# Reading the interface between a minibinder and GrpE

GrpE is the bacterial nucleotide exchange factor that helps the chaperone DnaK release ADP. The site considered here consists mostly of loops, with hydrophobic side chains, prolines and glycines set among charged residues.

Target sequence: MTSEQDDTNDQLERSLIDVAVESWRFARLFSRLVNKLDAGESTRYVNQLRYFQKKLEESLDASGLKLVNVEGQPYDPGMAASALNIGDFGPDDELLVDQMVEPIIMGPEGLRKQGTVMLRKVHA

The starting minibinder, 68 residues long: SEAFLKEVSKAWQKAFLKNGPNGTKKDEEAIIKKFGLKNAEELDKFVKEYKKAWQERVMKEDKGEFNQ

Co-folded model of the target and the binder:
């Protein structure tokens, strides 16, 4: 590969990741909107959402990229996500991932996009 | 071992939560002493090694957000 070809491939992968992140954000927004609809209104939209999500994941998989879902998991010290609200907590708090704000994306050689999360304290 | 790396990383995370994003050198020295590490460079290496171990475990076990 020439230097120009390597630069083009890097830029294409960066663009693919950017599109995937925004597609992921839209799908989550769309899911929240669909969940506010009455059951009779929502079936077609739920099916369209599932199809979109499946195609998004298949497209990423074809490029060796994988979306990783950590919502509801304990906040593990090795987890590839930054917490926006980390300052709200103390060292003895047990923490869960409350929601993902930006997705975690893994490639064949490791982490390609660090995620962003909001944490919550385990209710005990 | 991975269990050892996890405990070192948990201690680092607790220090981070206690003192904020930058931590203190006193907390680093306490962790180094507690786990018998050589220096701050070895602490950093073990934390990074655990982050890599987490990534490898997740790649083997995770199904992705949309396939659940």
């Amino acid at each position: 590969m020439t230097s120009e070809q390597d630069d083009t491939n890097d830029q294409l992968e960066r663009s693919l990741i950017d599109v995937a992140v925004e597609s992921w954000r839209f799908a989550r927004l769309f899911s929240r909107l669909v969940n506010k609809l009455d059951a009779g209104e929502s079936t077609r939209y739920v099916n369209q959402l599932r199809y979109f999500q499946k195609k998004l994941e298949e497209s990423l998989d074809a490029s060796g990229l994988k979306l990783v879902n950590v919502e509801g998991q304990p906040y593990d010290p090795g987890m590839a996500a930054s917490a926006l609200n980390i300052g709200d907590f103390g060292p003895d708090d047990e923490l869960l991932v409350d929601q993902m704000v930006e997705p975690i994306i893994m490639g064949p050689e490791g982490l390609r996009k660090q995620g962003t999360v909001m944490l919550r304290k385990v209710h005990a | 071992s991975e269990a050892f790396l996890k405990e070192v990383s948990k201690a680092w995370q607790k220090a981070f939560l206690k003192n904020g994003p930058n931590g203190t050198k006193k907390d680093e020295e306490a962790i180094i002493k507690k786990f018998g590490l050589k220096n701050a460079e070895e602490l950093d290496k073990f934390v990074k090694e655990y982050k890599k171990a987490w990534q490898e475990r997740v790649m083997k076990e995770d199904k992705g957000e949309f396939n659940q």

All structures and effects on binding are computed rather than measured, and the predictions may be mistaken. Every mutation is in the binder, and each mutant is compared with the parent, the best design so far. Only a predicted gain replaces the parent.

## Around the third helix

Q: What do Gln55Ala in helix 3 and Asp62Tyr in the tail do together?

A: They give a predicted loss. In the parent, Gln55 rests against target Met106 and hydrogen-bonds to the backbone of target Leu111, while Asp62 grazes target Lys66. Alanine cannot make that bond, but the mutant has no reliable pose and neither mutation can be blamed alone.

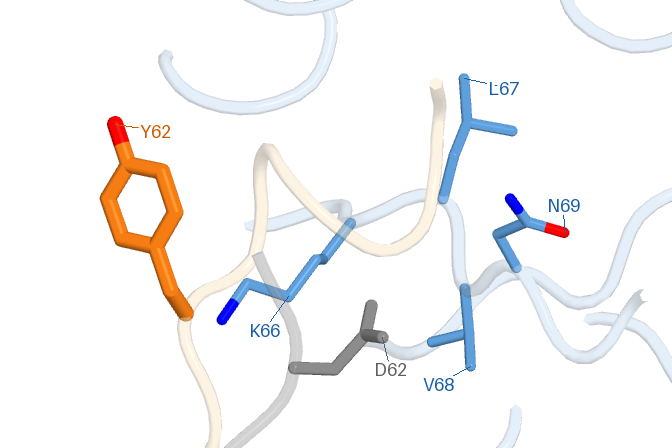
Asp62Tyr overlaid on the parent's pose near target Lys66 and Val68, with the old side chain gray, the new one orange and target residues blue. Only one of the repeated predictions is pictured each time, with dashes for its possible hydrogen bonds; a bond that most other predictions lack is treated as absent in the text.

Q: How does Lys18Arg in helix 1 fare with Lys51Leu in helix 3?

A: The predicted loss is large. Lys18 originally lies against target Pro91, and Lys51 against target Gly78. Arginine keeps the charge and leucine removes it, but the mutant cannot be placed confidently, so the cause stays open.

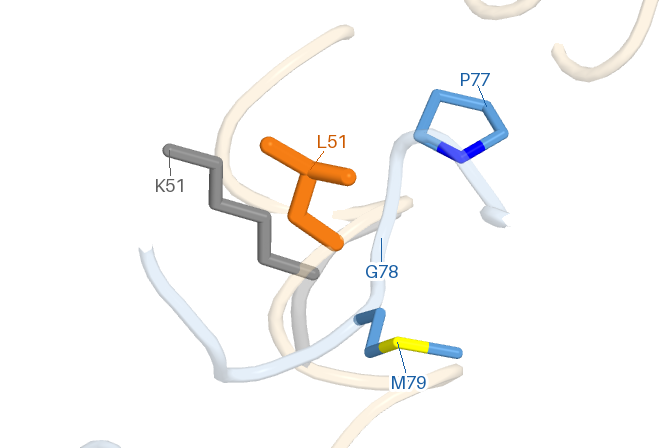
Lys51Leu overlaid on the parent's pose beside target Pro77, Gly78 and Met79.

Q: What follows from Arg57Val in helix 3?

A: A large predicted loss follows. Arg57 forms a salt bridge with target Asp76, which a short, uncharged valine cannot replace. That is the likely cause, although the mutant's binding geometry is uncertain.

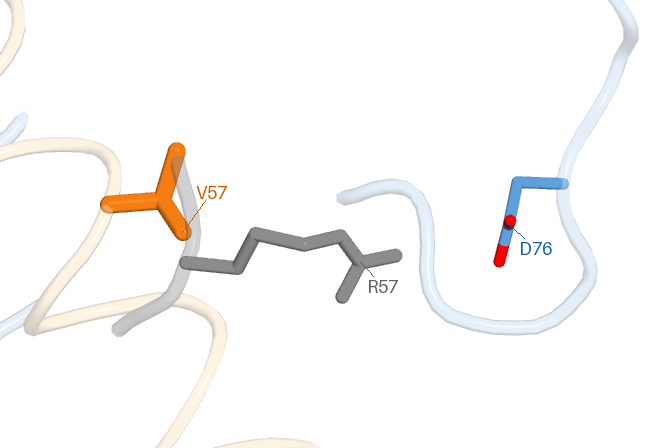
Arg57Val overlaid on the parent's pose beside target Asp76.

Q: And Tyr50Lys, earlier in the same helix?

A: This too is a large predicted loss. Tyr50 hydrogen-bonds to target Asp76 and lies along that residue, Pro77 and Gly78. No dependable pose emerges for the mutant, suggesting that a positive charge near the aspartate is no substitute for the ring and hydroxyl.

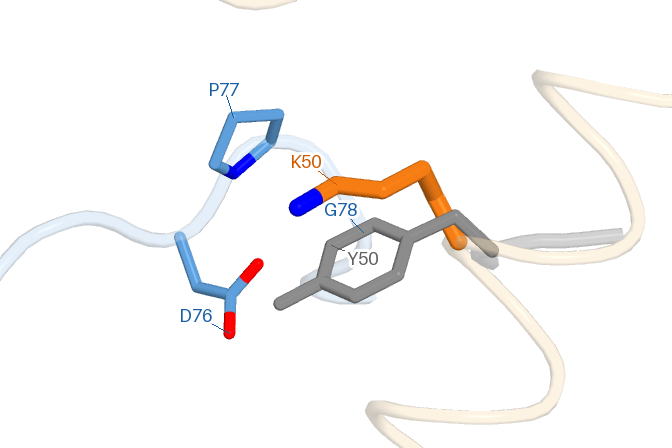
Tyr50Lys with target Asp76, Pro77 and Gly78.

Q: What happens when Phe16Leu in helix 1 accompanies Gln55Ile?

A: Predicted binding is about unchanged. Leu16 gives up the phenylalanine's contact with target Ile86. Ile55 cannot form the glutamine's hydrogen bond but nestles against target Met106, Gly110 and Leu111, so hydrophobic packing may compensate.

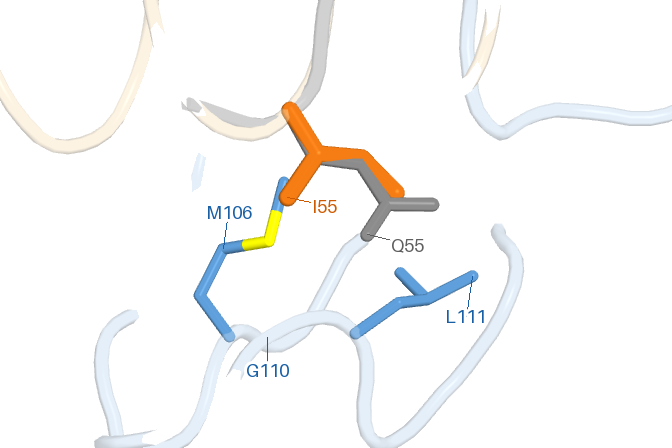
Gln55Ile with target Met106, Gly110 and Leu111.

## The tail and the edges of the site

Q: What comes of pairing Asp62Tyr with Phe66Leu in the tail?

A: The prediction holds roughly level. Tyr62 meets target Lys66 and Val68 more fully than aspartate does, while Leu66 lets go of the phenylalanine's partners, target Trp24, Gln53, Leu56 and Leu67. The effects could cancel, or both could be small.

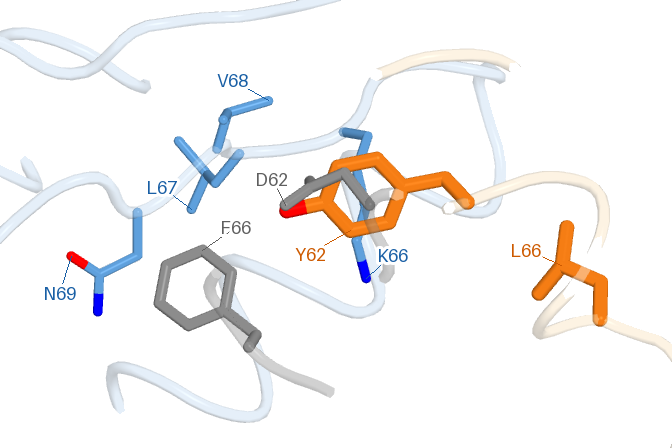
Asp62Tyr and Phe66Leu near target Lys66 to Asn69, with the parent overlaid on the mutant's pose.

Q: How does Gln55Phe compare with the parent?

A: It brings a predicted loss. Phenylalanine cannot keep the hydrogen bond to target Leu111, but neither can the isoleucine tolerated earlier. The ring may simply fit poorly beside target Met106, though there is no trustworthy pose to confirm this.

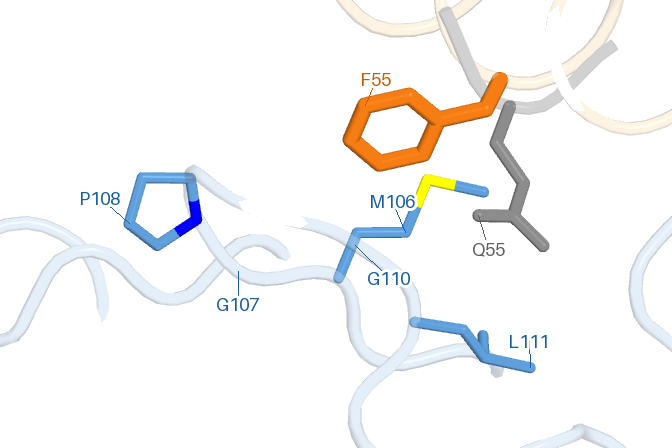
Gln55Phe with target Met106, Pro108 and Leu111.

Q: What does Phe66Ile do on its own?

A: It is about neutral in the prediction. Like leucine, isoleucine makes no lasting contact where the ring meets target Trp24, Gln53, Leu56 and Leu67. That packing therefore seems to contribute little.

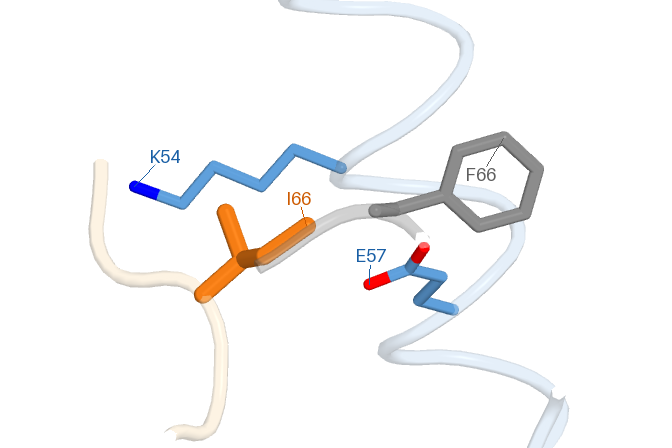
Phe66Ile near target Lys54 and Glu57, with the parent overlaid on the mutant's pose.

Q: What about Gln68Ile, at the binder's C terminus?

A: Predicted binding hardly moves. Unlike glutamine, the isoleucine settles against target Ala27, Arg28 and Gln53, and a backbone hydrogen bond appears between binder Val58 and target Lys66. The cost of ordering a flexible end may offset these additions.

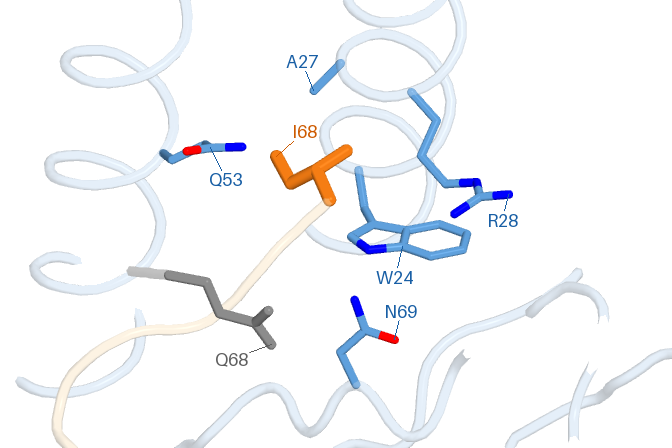
Gln68Ile near target Ala27, Arg28 and Gln53, with the parent overlaid on the mutant's pose.

Q: What is the effect of Phe16Gln in helix 1?

A: It yields a predicted gain, and this mutant becomes the parent. The contacts do not explain it: position 16 stops touching target Ile86, and binder Gln55 loses its hydrogen bond to target Leu111. Perhaps a polar side chain suits this spot better than phenylalanine or leucine.

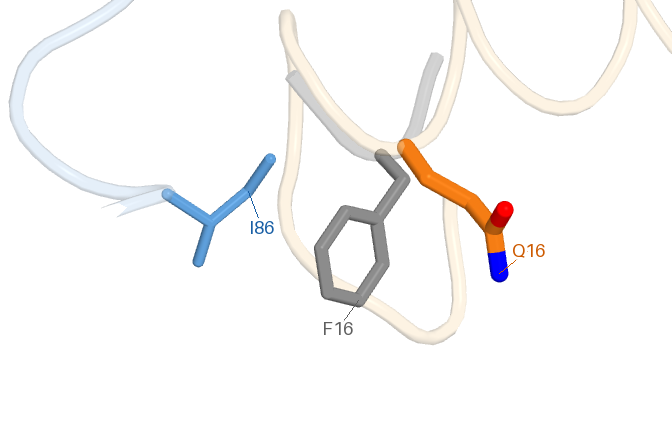
Phe16Gln with target Ile86.

Q: With Gln16 carried forward, how does Asp62Phe fare?

A: The result is a predicted loss. Aspartate only brushes target Lys66, Leu67 and Val68, whereas the ring presses on the lysine and valine, and binder Met59 reaches target Pro108. However, binder Arg57 loses its salt bridge to target Asp76, which probably outweighs the new packing.

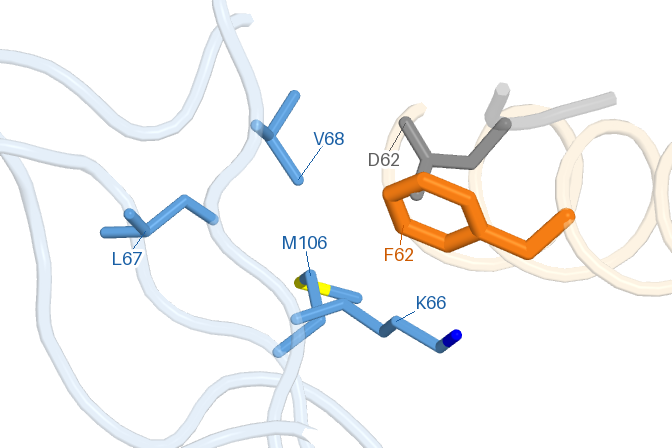
Asp62Phe near target Lys66 and Val68, with the parent overlaid on the mutant's pose.

Q: What does Gly64Phe do, further along the tail?

A: There is no clear predicted change. Glycine skims target Glu57 and Leu67, and phenylalanine lies against both. Again, extra contact from the tail appears to buy little.

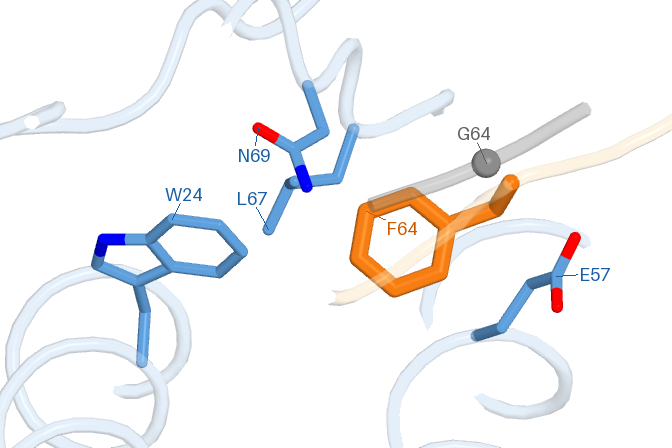
Gly64Phe with target Glu57 and Leu67.

## The two helices facing the target's loops

Q: What results from Glu7Ala in helix 1 plus Pro21Gly in the following loop?

A: The pair gives a predicted gain, and both mutations are kept. Neither residue at position 7 holds a target contact, while Gly21 comes just within reach of target Ile86. Binder Gln13 also gains a hydrogen bond to the backbone of target Tyr75. Helix-friendly alanine or a freer loop might let helix 1 settle better, but their shares cannot be separated.

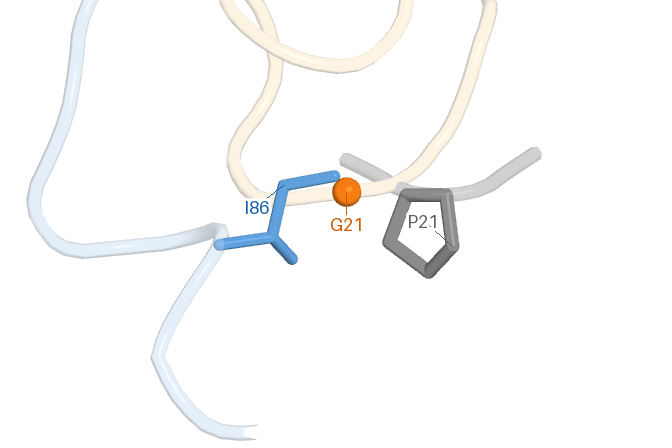
Pro21Gly near target Ile86, with the parent overlaid on the mutant's pose.

Q: How does this parent respond to Lys51Gly?

A: Its predicted binding stays much the same. Contact with target Gly78 dwindles, while binder Asp62 picks up a salt bridge to target Lys66. The lysine at binder position 51 seems dispensable here, so its removal alone may not explain the loss with Lys18Arg and Lys51Leu.

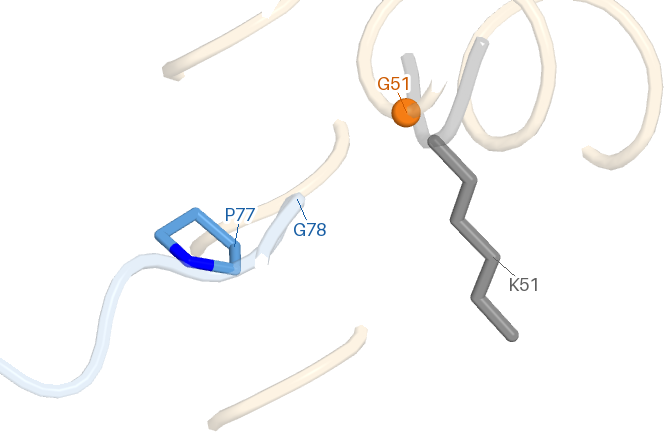
Lys51Gly with target Pro77 and Gly78.

Q: What happens with Trp54Tyr in helix 3?

A: It causes a large predicted loss. Tryptophan spans target Val70, Asp76, Gly78, Met79 and Ala80, and the smaller tyrosine misses the valine and alanine. Although binder Gln55 now touches target Ala80, the binder loses both the Gln13 hydrogen bond and the Arg57 salt bridge. The broad indole ring probably helps seat the whole interface.

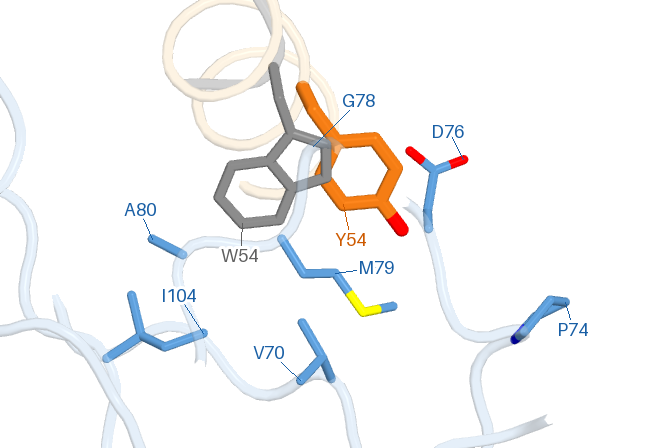
Trp54Tyr with target Val70, Asp76, Gly78, Met79 and Ala80.

Q: What happens with Leu17Ile in helix 1?

A: A predicted gain makes this mutant the parent. Both isomers touch target Ile86, Gly90 and Pro91, but isoleucine trades target Leu95 for Phe89. Branching closer to the backbone may match the contour of this loop better.

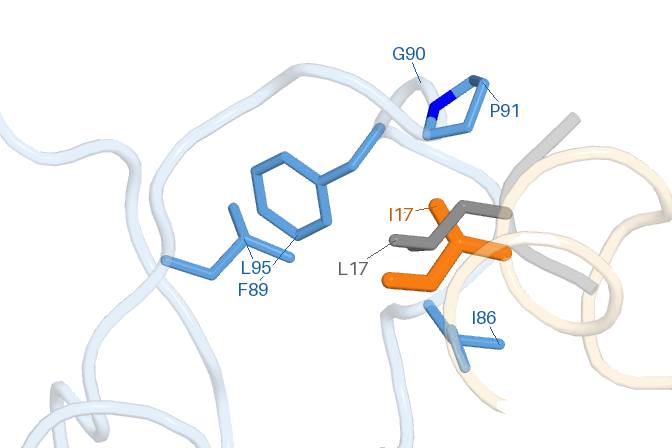
Leu17Ile with target Ile86, Phe89, Gly90, Pro91 and Leu95.

Q: And Gln13Tyr, one helical turn away?

A: Here the predicted loss is large. Tyrosine still lies against target Tyr75 and Pro77 but lacks the glutamine's bond to the backbone. Binder Lys10 also parts from target Pro77, and binder Phe66 from target Glu57. The slim amide probably offers a geometry that the rigid ring cannot.

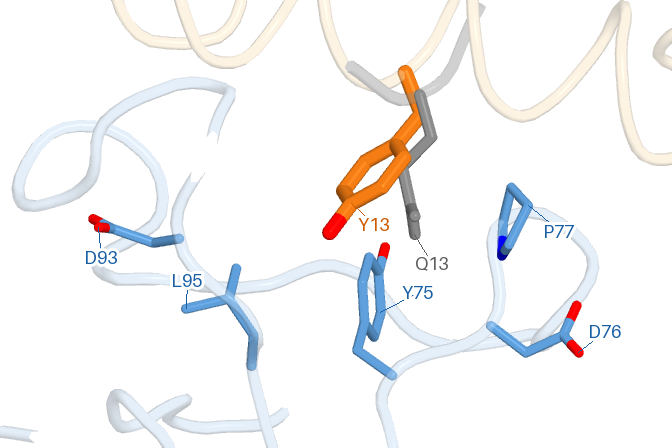
Gln13Tyr with target Tyr75 and Pro77.

## From the third helix into the tail

Q: What do Trp54Lys and Phe66Tyr do together?

A: They produce a large predicted loss. Of the tryptophan's partners, Lys54 keeps only target Gly78, and Tyr66 leaves target Gln53 and Glu57. The binder's Gln13 hydrogen bond and Arg57 salt bridge disappear as well. Earlier single mutations point to position 54 as the likelier cause, though this pair does not isolate it.

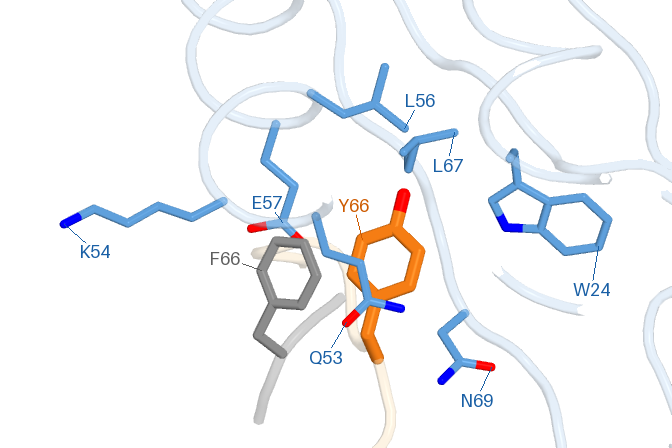
Phe66Tyr with target Trp24, Gln53 and Glu57.

Q: How do Gly64His and Phe66Asn fare as a pair?

A: They come out about even with the parent in predicted binding. His64 loses the glycine's faint touch on target Glu57, Asn66 releases target Gln53 and Glu57, and binder Met59 slips off target Lys66. This again suggests that the end of the tail carries little weight.

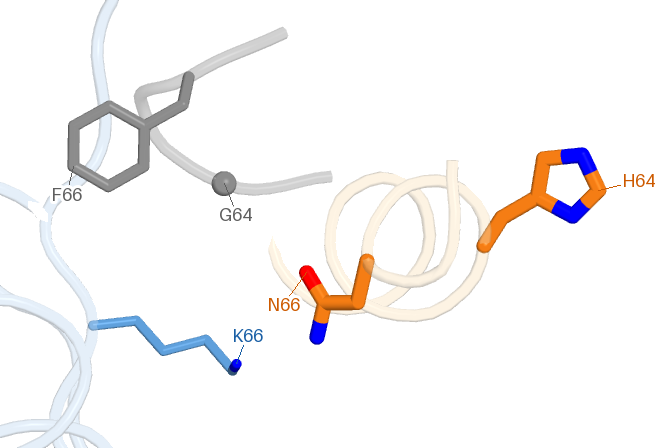
Gly64His and Phe66Asn with target Lys66, the parent overlaid on the mutant's pose.

## The whole interface

The best design carries Glu7Ala, Phe16Gln, Leu17Ile and Pro21Gly, for a large predicted gain over the start.

Its sequence: SEAFLKAVSKAWQKAQIKNGGNGTKKDEEAIIKKFGLKNAEELDKFVKEYKKAWQERVMKEDKGEFNQ

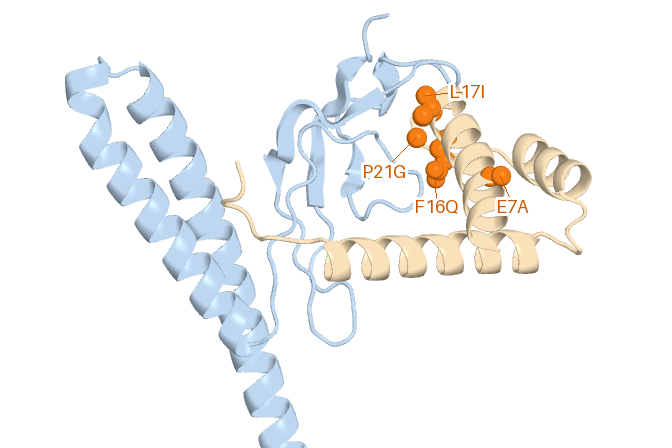
The final complex, with the target pale blue, the binder pale orange and side chains that differ from the start as orange spheres.

The predictions favor a binder centered on the target loop from Tyr75 to Ala80. Helix 3 supplies a broad aromatic surface at Trp54, a hydrogen-bonding ring at Tyr50 and a long, positive side chain at Arg57, all meeting target Asp76. On helix 1, they favor an amide at position 13 for the backbone of target Tyr75, a branched hydrophobic isoleucine at 17 for target Ile86 and Phe89 to Pro91, and a polar glutamine at 16. Binder Ala7 and Gly21 are supported only as a pair.

Binder positions 64, 66 and 68 tolerate change, and 51 accepts glycine. The predictions disfavor shrinking Trp54, putting lysine at 50, valine at 57 or tyrosine at 13, placing phenylalanine at 55 or 62, and combining Arg18 with Leu51. Extra packing at the edge appears a poor trade for the salt bridge to target Asp76.